Side-chain edits in a minibinder against an HTH-like domain-containing protein

The target is an HTH-like domain-containing protein from Bacillales.

Target sequence: MQAISKTRKFEVIFEMLEKGYTVTLLCTIAGITRSGYYKWIKRHLVPSEKQLEDTKIKKKILECHKKLRGIYGYRRVQVWLKVTYNLHLNHKRIQRLMNELGIKAVIRKKRPYYGKKRHM

Starting binder sequence: SKKQEKYAKEFLKKLDKEMKKFFKKPDAGKDEMKEYKKLKKKYLKLVKDFEKKYGKDLDDDFYENYFSEEGFSNILIYLLYRHAAEEEAANQ

A model of the two together, with the target as the first chain:
Amino acid sequence: MQAISKTRKFEVIFEMLEKGYTVTLLCTIAGITRSGYYKWIKRHLVPSEKQLEDTKIKKKILECHKKLRGIYGYRRVQVWLKVTYNLHLNHKRIQRLMNELGIKAVIRKKRPYYGKKRHM
Amino acid sequence: SKKQEKYAKEFLKKLDKEMKKFFKKPDAGKDEMKEYKKLKKKYLKLVKDFEKKYGKDLDDDFYENYFSEEGFSNILIYLLYRHAAEEEAANQ
């Protein structure tokens, strides 16, 4: 059994809290005080520059979705962001952010009438 | 060695059986420290039983990895994580 670093123990506690285990139990199992865990959380809860950037990019993706009436995939969003804002983002980052927003391409059927505007 | 790995597999299997009972109800927070103390008592009994049965054959690494306070902590973290992953897969 390989030793687990103190940093990894903190990360495990953070992950397991989402699954319904209590902080008291997790700290006891890990041999870490609750105050030590909360100090670690305080140091690591500040949003990273990337997380703050992701929030701003999500706002731009929503703008794209509105302007293109939802007829797009991540590839078209990537092009739109590049052209409109000079933002050069890899497609996996855009896919992840679109999934977090709940946005998917709307496929319109060919027919004699206009397609209906989608209600949000 | 292969012999130590066999002993470790047997020890972890027996401990995991007790761990599954312990984690079967993760919302039992009211008495969770009492349940942890029960688990630790069963672990200590398992340690004593293993020492009686295999003690001459267990090397120093085995004692450090499985029979120490740090060893117990590491084992519980591993089994907790594995149990949570198994439950998540079953719910998917």

All structures and binding outcomes described here are computed predictions, not measurements.

Step 1 makes the edit Ile77Arg in helix 4 of the starting binder, and it is predicted to impair binding severely. Ile77 sits among target Ile4, Lys9, Val12 and Ala30, whereas the arginine variant cannot be placed reliably on the target. A long, positively charged side chain probably fits poorly in a mostly nonpolar site that already has a lysine beside it. The starting design remains the running best.

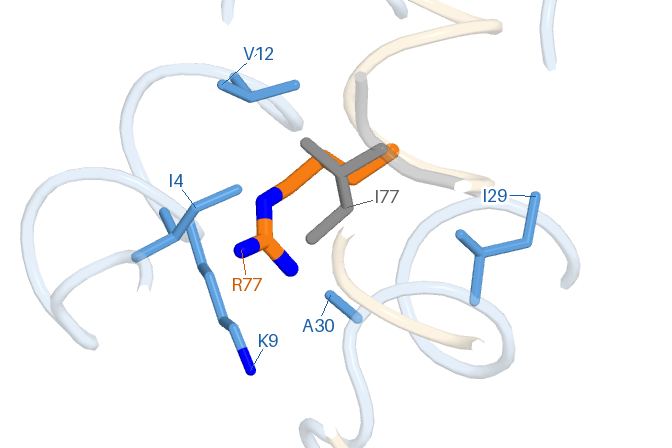
Ile77Arg laid onto the earlier design's pose, with the old side chain gray, the new one orange, and target Ile4, Lys9, Val12, Ile29 and Ala30 blue. Dashes in these pictures mark polar contacts in a single prediction; the discussion ignores those that don't recur across predictions.

Step 2, Tyr81Trp in helix 4, leaves predicted binding about the same. The tyrosine hydrogen bonds to target Glu15 and rests against target Met16. Tryptophan keeps a bond to Glu15 but trades Met16 for target Val12, with some packing shifts elsewhere. One large aromatic hydrogen-bond donor seems to stand in for the other, and the edit is not kept.

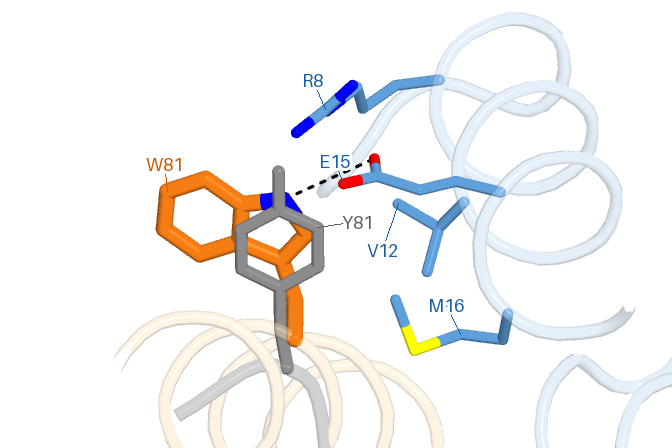
Tyr81Trp with target Arg8, Val12, Glu15 and Met16.

In step 3, Asp27Lys, in the loop between binder helices 1 and 2, is predicted to improve binding. The aspartate has no lasting contact with the target. Lysine hydrogen bonds to the backbone of target Lys19 and lies along target Gly20 and Tyr21, while binder Tyr36 gains contact with target Leu25. The longer side chain likely helps by reaching a target loop that aspartate leaves unused. The edit enters the running best.

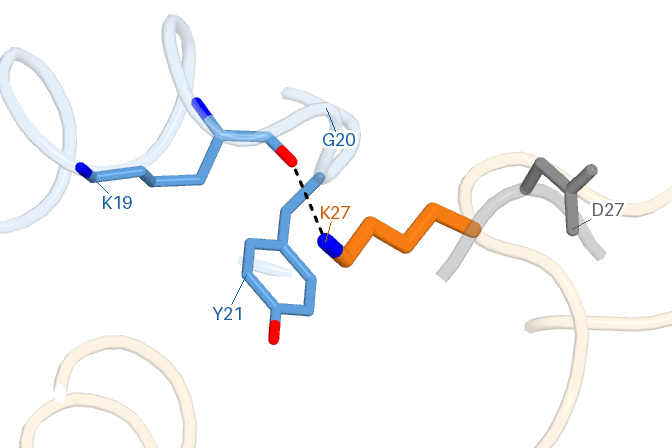
Asp27Lys with target Lys19, Gly20 and Tyr21.

Step 4 tries Asn74Met in helix 4, which is predicted to impair binding greatly. Asn74 lies against target Ile4, and with methionine there is no dependable model of the complex. A hydrophobic residue might seem a natural partner for isoleucine, but this position may need a shorter or more polar side chain. Asn74 stays.

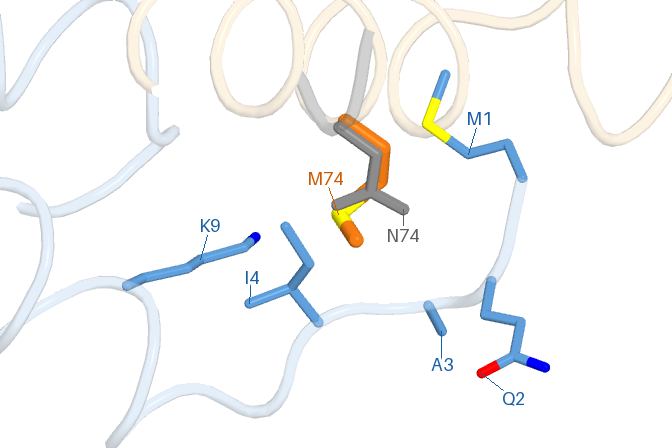
Asn74Met with target Met1, Gln2, Ala3, Ile4 and Lys9.

Step 5 is Glu70Leu, also in helix 4, and the prediction is that it impairs binding sharply. Glu70 forms a salt bridge with target Lys9. Leucine has no charge to offer the lysine, and the variant's placement on the target becomes uncertain. The lost charge pair is a plausible cause, and the edit is dropped.

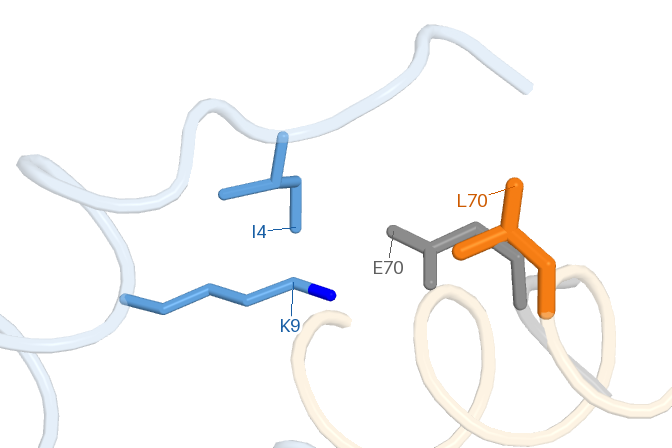
Glu70Leu with target Ile4 and Lys9.

With Ser73Asp in helix 4, step 6 is predicted to impair binding severely. The serine hydroxyl hydrogen bonds to the backbone of target Ile29, while the aspartate variant has no well-defined bound arrangement. Aspartate is larger and normally cannot donate a hydrogen bond, so it may press a negative charge against backbone oxygens. The running best is unchanged.

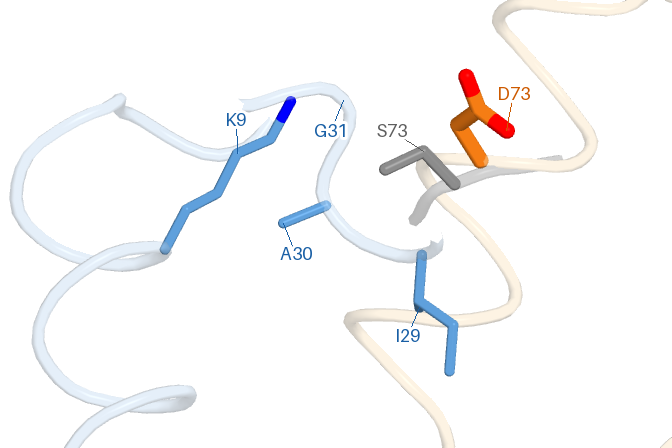
Ser73Asp with target Lys9, Ile29, Ala30 and Gly31.

Step 7 tests Ser73Val at the same position, and this too is predicted to impair binding greatly. Valine is uncharged, but it lacks the hydroxyl that bonds to target Ile29, and no trustworthy complex emerges. Unwanted charge therefore cannot be the whole explanation at this position. The missing donor or the added bulk could each matter, and the edit is set aside.

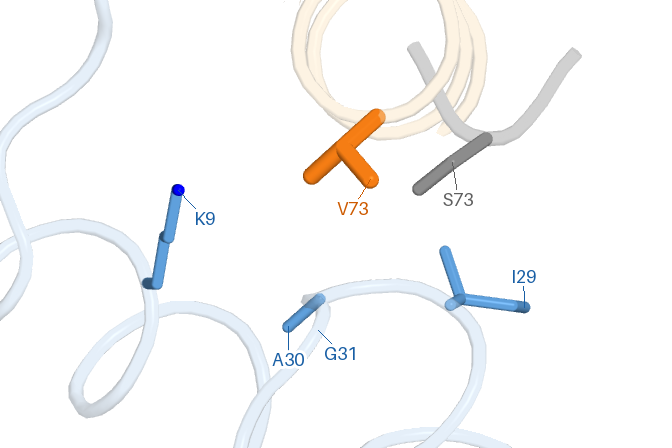
Ser73Val with target Lys9, Ile29, Ala30 and Gly31.

Step 8, Ser73Thr, is likewise predicted to impair binding by a wide margin. Threonine has a hydroxyl that could in principle bond to the backbone of target Ile29, yet the binder again finds no convincing placement. All three replacements are larger than serine, which suggests that space against the target backbone is too tight even for an extra methyl group. Ser73 stays.

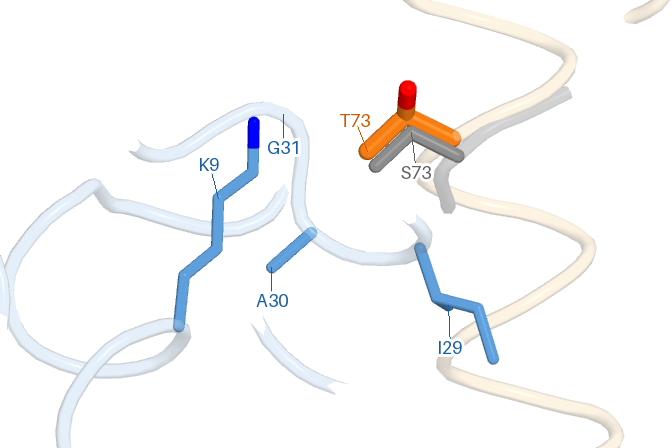
Ser73Thr with target Lys9, Ile29, Ala30 and Gly31.

Step 9 moves to helix 1 with Leu12Phe, an edit predicted to impair binding. Both leucine and phenylalanine touch target Met1, and nothing else shifts, so the contacts do not explain the result. The rigid ring may simply fit the available space less well. The running best keeps Leu12.

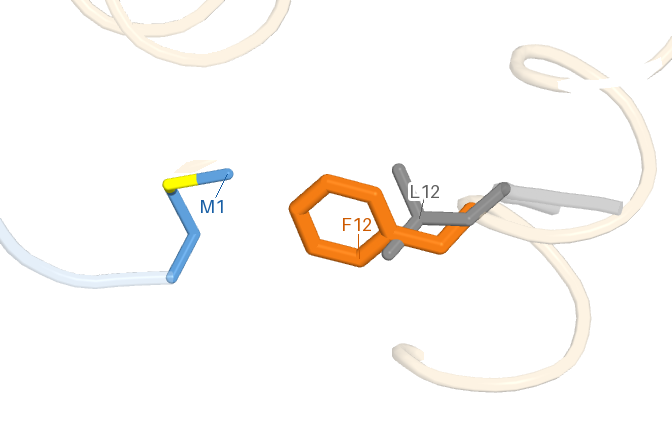
Leu12Phe with target Met1.

In step 10, Ala84Leu in helix 4 is predicted to impair binding heavily. The alanine methyl group rests on target Met16, and the leucine variant cannot be positioned with any certainty. The helix probably runs so close to the target here that a larger side chain would force the surfaces apart. The edit is discarded.

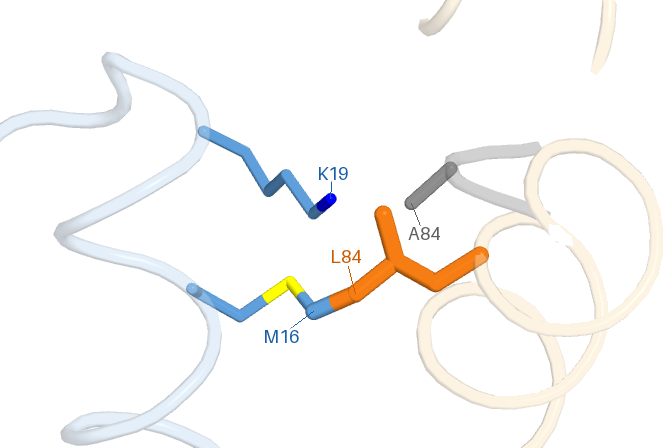
Ala84Leu with target Met16 and Lys19.

Step 11 returns to binder position 70 with Glu70Phe, which is predicted to impair binding, though less than leucine does. The salt bridge to target Lys9 gives way to a glancing contact with the ring. Binder Ser73 gains hydrogen bonds to target Lys9 and the Ala30 backbone, while some packing is lost, including that of binder Ile75 on target Met1. Both nonpolar replacements point to a need for the negative charge, so Glu70 stays.

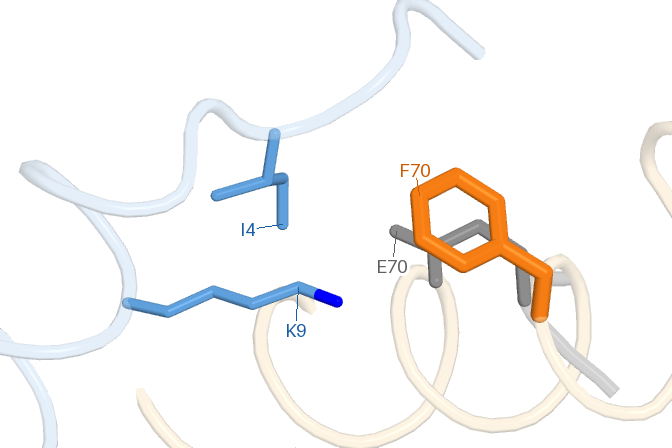
Glu70Phe with target Ile4 and Lys9.

Step 12 places Glu32Thr in helix 2 and is predicted to impair binding. Glutamate hydrogen bonds to target Thr22 and lies against both Thr22 and Leu25. Threonine keeps only the Leu25 contact, and binder Met33 and Tyr36 lose some of their packing too. The shorter side chain apparently cannot reach target Thr22, which may loosen this helix's hold. The edit is not kept.

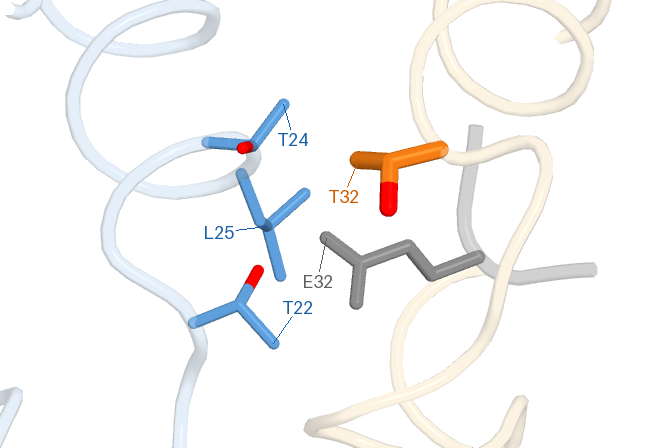
Glu32Thr with target Thr22, Thr24 and Leu25.

Step 13 places Phe23Ile in helix 1 and is predicted to improve binding. Phenylalanine leans on target Tyr21, which isoleucine only grazes, so the local contact does not account for the gain. Elsewhere, binder Ser73 and Asn74 gain hydrogen bonds to target Lys9, and Ser73 also bonds to the target Ala30 backbone, although binder Met33 leaves target Thr24. The smaller residue may let helix 4 settle more favorably. The running best now carries Phe23Ile and Asp27Lys.

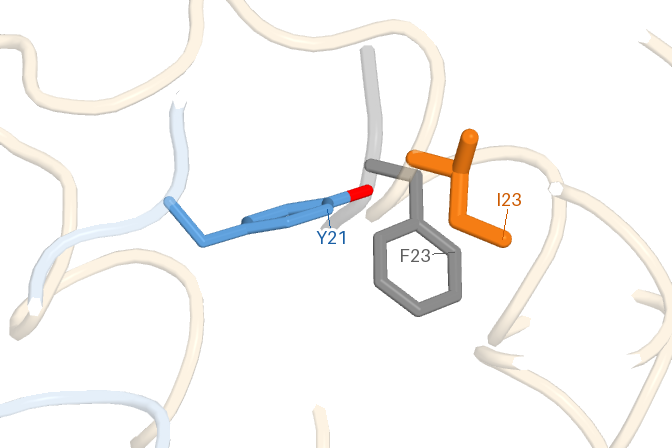
Phe23Ile with target Tyr21.

For step 14, Pro26Val in the loop after helix 1, predicted binding is essentially unchanged. Proline makes no consistent target contact in the running best, and valine reaches target Tyr21. Binder Met33 regains target Thr24, but binder Lys27 loses its contacts with target Lys19, Gly20 and Tyr21. The gains and losses appear to cancel, and Pro26 stays.

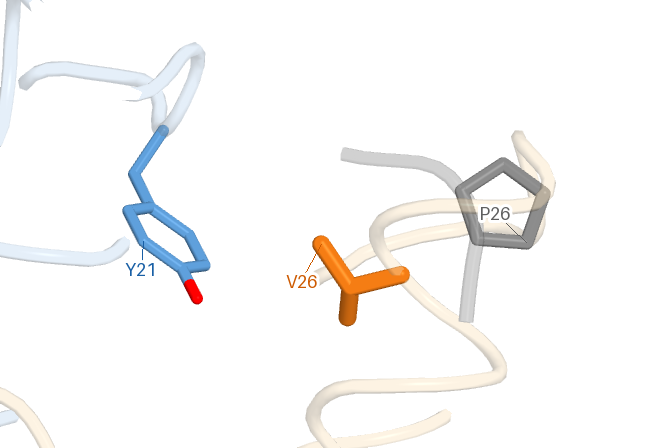
Pro26Val with target Tyr21.

Step 15 is Tyr78Leu in helix 4, and it is predicted to impair binding. Tyrosine contacts target Met1, while leucine contacts both Met1 and target Ile4, so the contacts offer no clear reason for the decline. The broad ring may cover the methionine better or support the binder's own fold. The edit is dropped.

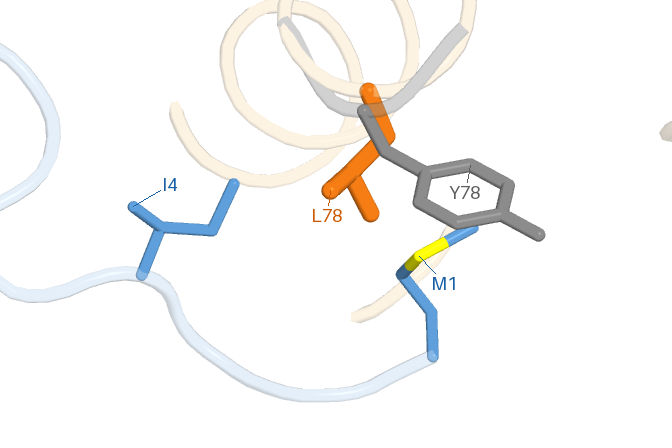
Tyr78Leu with target Met1 and Ile4.

In step 16, the helix 4 edit Tyr81Val is predicted to improve binding. In the running best, tyrosine touches target Val12, Glu15 and Met16 and hydrogen bonds to Glu15. Valine retains only Val12, and binder Ala84 loses contact with target Lys19. These losses do not explain an improvement. Since tryptophan makes little difference here, one reading is that a compact side chain fits more easily than either ring and that the hydrogen bond is dispensable. Tyr81Val joins the running best.

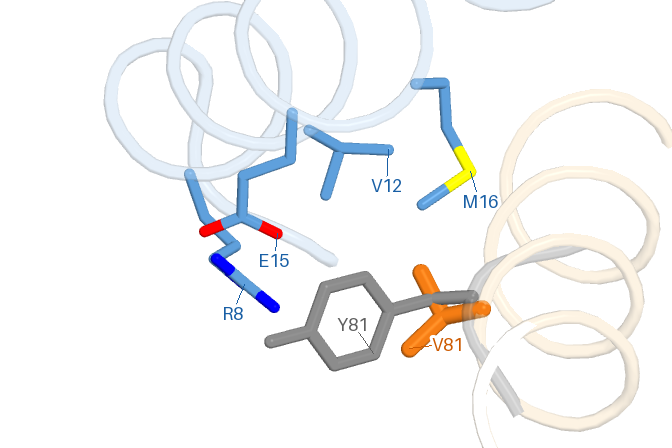
Tyr81Val with target Arg8, Val12, Glu15 and Met16.

Step 17 revisits the binder loop with Lys27Met, which is predicted to impair binding. Lysine lies along target Lys19, Gly20 and Tyr21, whereas methionine forms no persistent contact. With aspartate also failing to engage, length alone seems insufficient, and the amino group probably helps hold the side chain near the target loop's backbone oxygens. Lys27 stays.

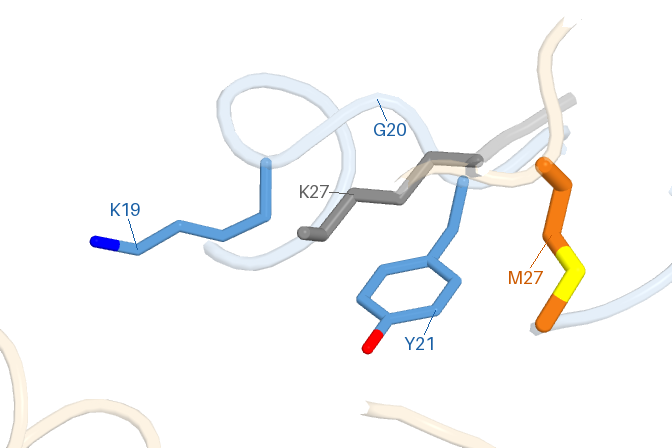
Lys27Met with target Lys19, Gly20 and Tyr21.

Step 18, Glu32Trp in helix 2, is predicted to impair binding. Glutamate now hydrogen bonds to both the side chain and the backbone of target Thr22. Tryptophan touches only target Leu25, and binder Met33 loses its own contact with that leucine. A small and a large replacement both give up Thr22, which suggests that the carboxylate and its reach are what count. The edit is not kept.

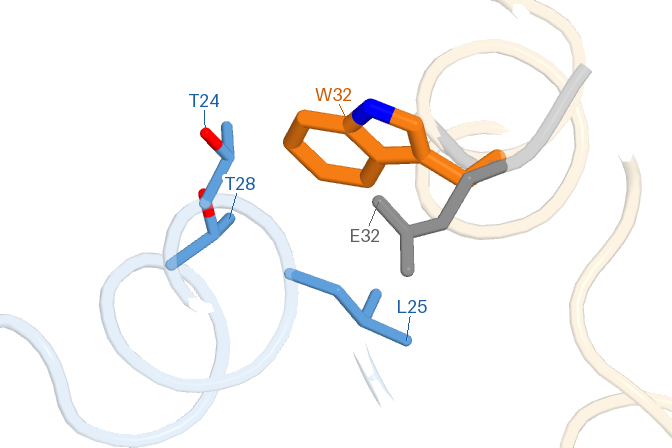
Glu32Trp, with the old binder laid onto the new pose, beside target Thr24, Leu25 and Thr28.

The best design overall carries Phe23Ile, Asp27Lys and Tyr81Val. It is predicted to bind far better than the starting design, and its interface is modelled with confidence.

Final binder sequence: SKKQEKYAKEFLKKLDKEMKKFIKKPKAGKDEMKEYKKLKKKYLKLVKDFEKKYGKDLDDDFYENYFSEEGFSNILIYLLVRHAAEEEAANQ

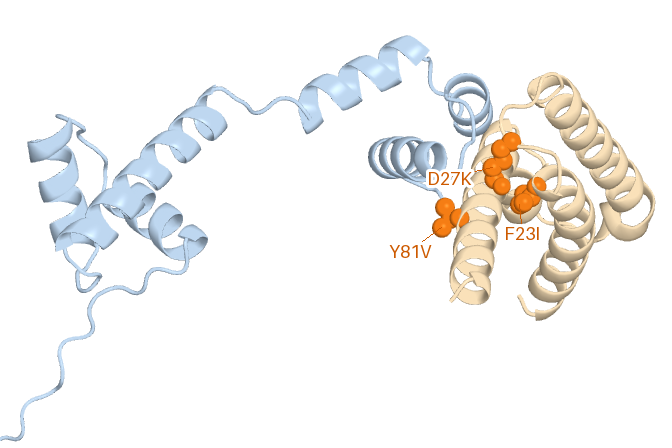
The whole final complex, with the target pale blue, the binder pale orange, and the side chains changed by Phe23Ile, Asp27Lys and Tyr81Val as orange spheres.

The predictions favor a binder whose helix 4 carries much of the interface, with polar groups around target Lys9 and closely fitted nonpolar groups beside them. That means glutamate at binder position 70 for the salt bridge, serine at 73 and asparagine at 74 for hydrogen bonds, and isoleucine at 77 against target Ile4, Val12 and Ala30. Farther along the helix, small side chains are favored, with valine at 81 and alanine at 84. Binder Leu76 and Leu80 add packing and Glu88 pairs with target Lys19, though no edit tests them.

Around that core, the predictions favor binder Leu12 and Tyr78 against target Met1, Lys27 along the target loop from Lys19 to Tyr21, Glu32 bonded to target Thr22, and isoleucine over phenylalanine at binder position 23. They weigh most heavily against arginine at 77, leucine at 70 and added bulk at 73, 74 or 84. They also argue against trading the charged side chains at 27, 32 and 70 for hydrophobic ones, or assuming that a side chain with more contacts makes a better binder.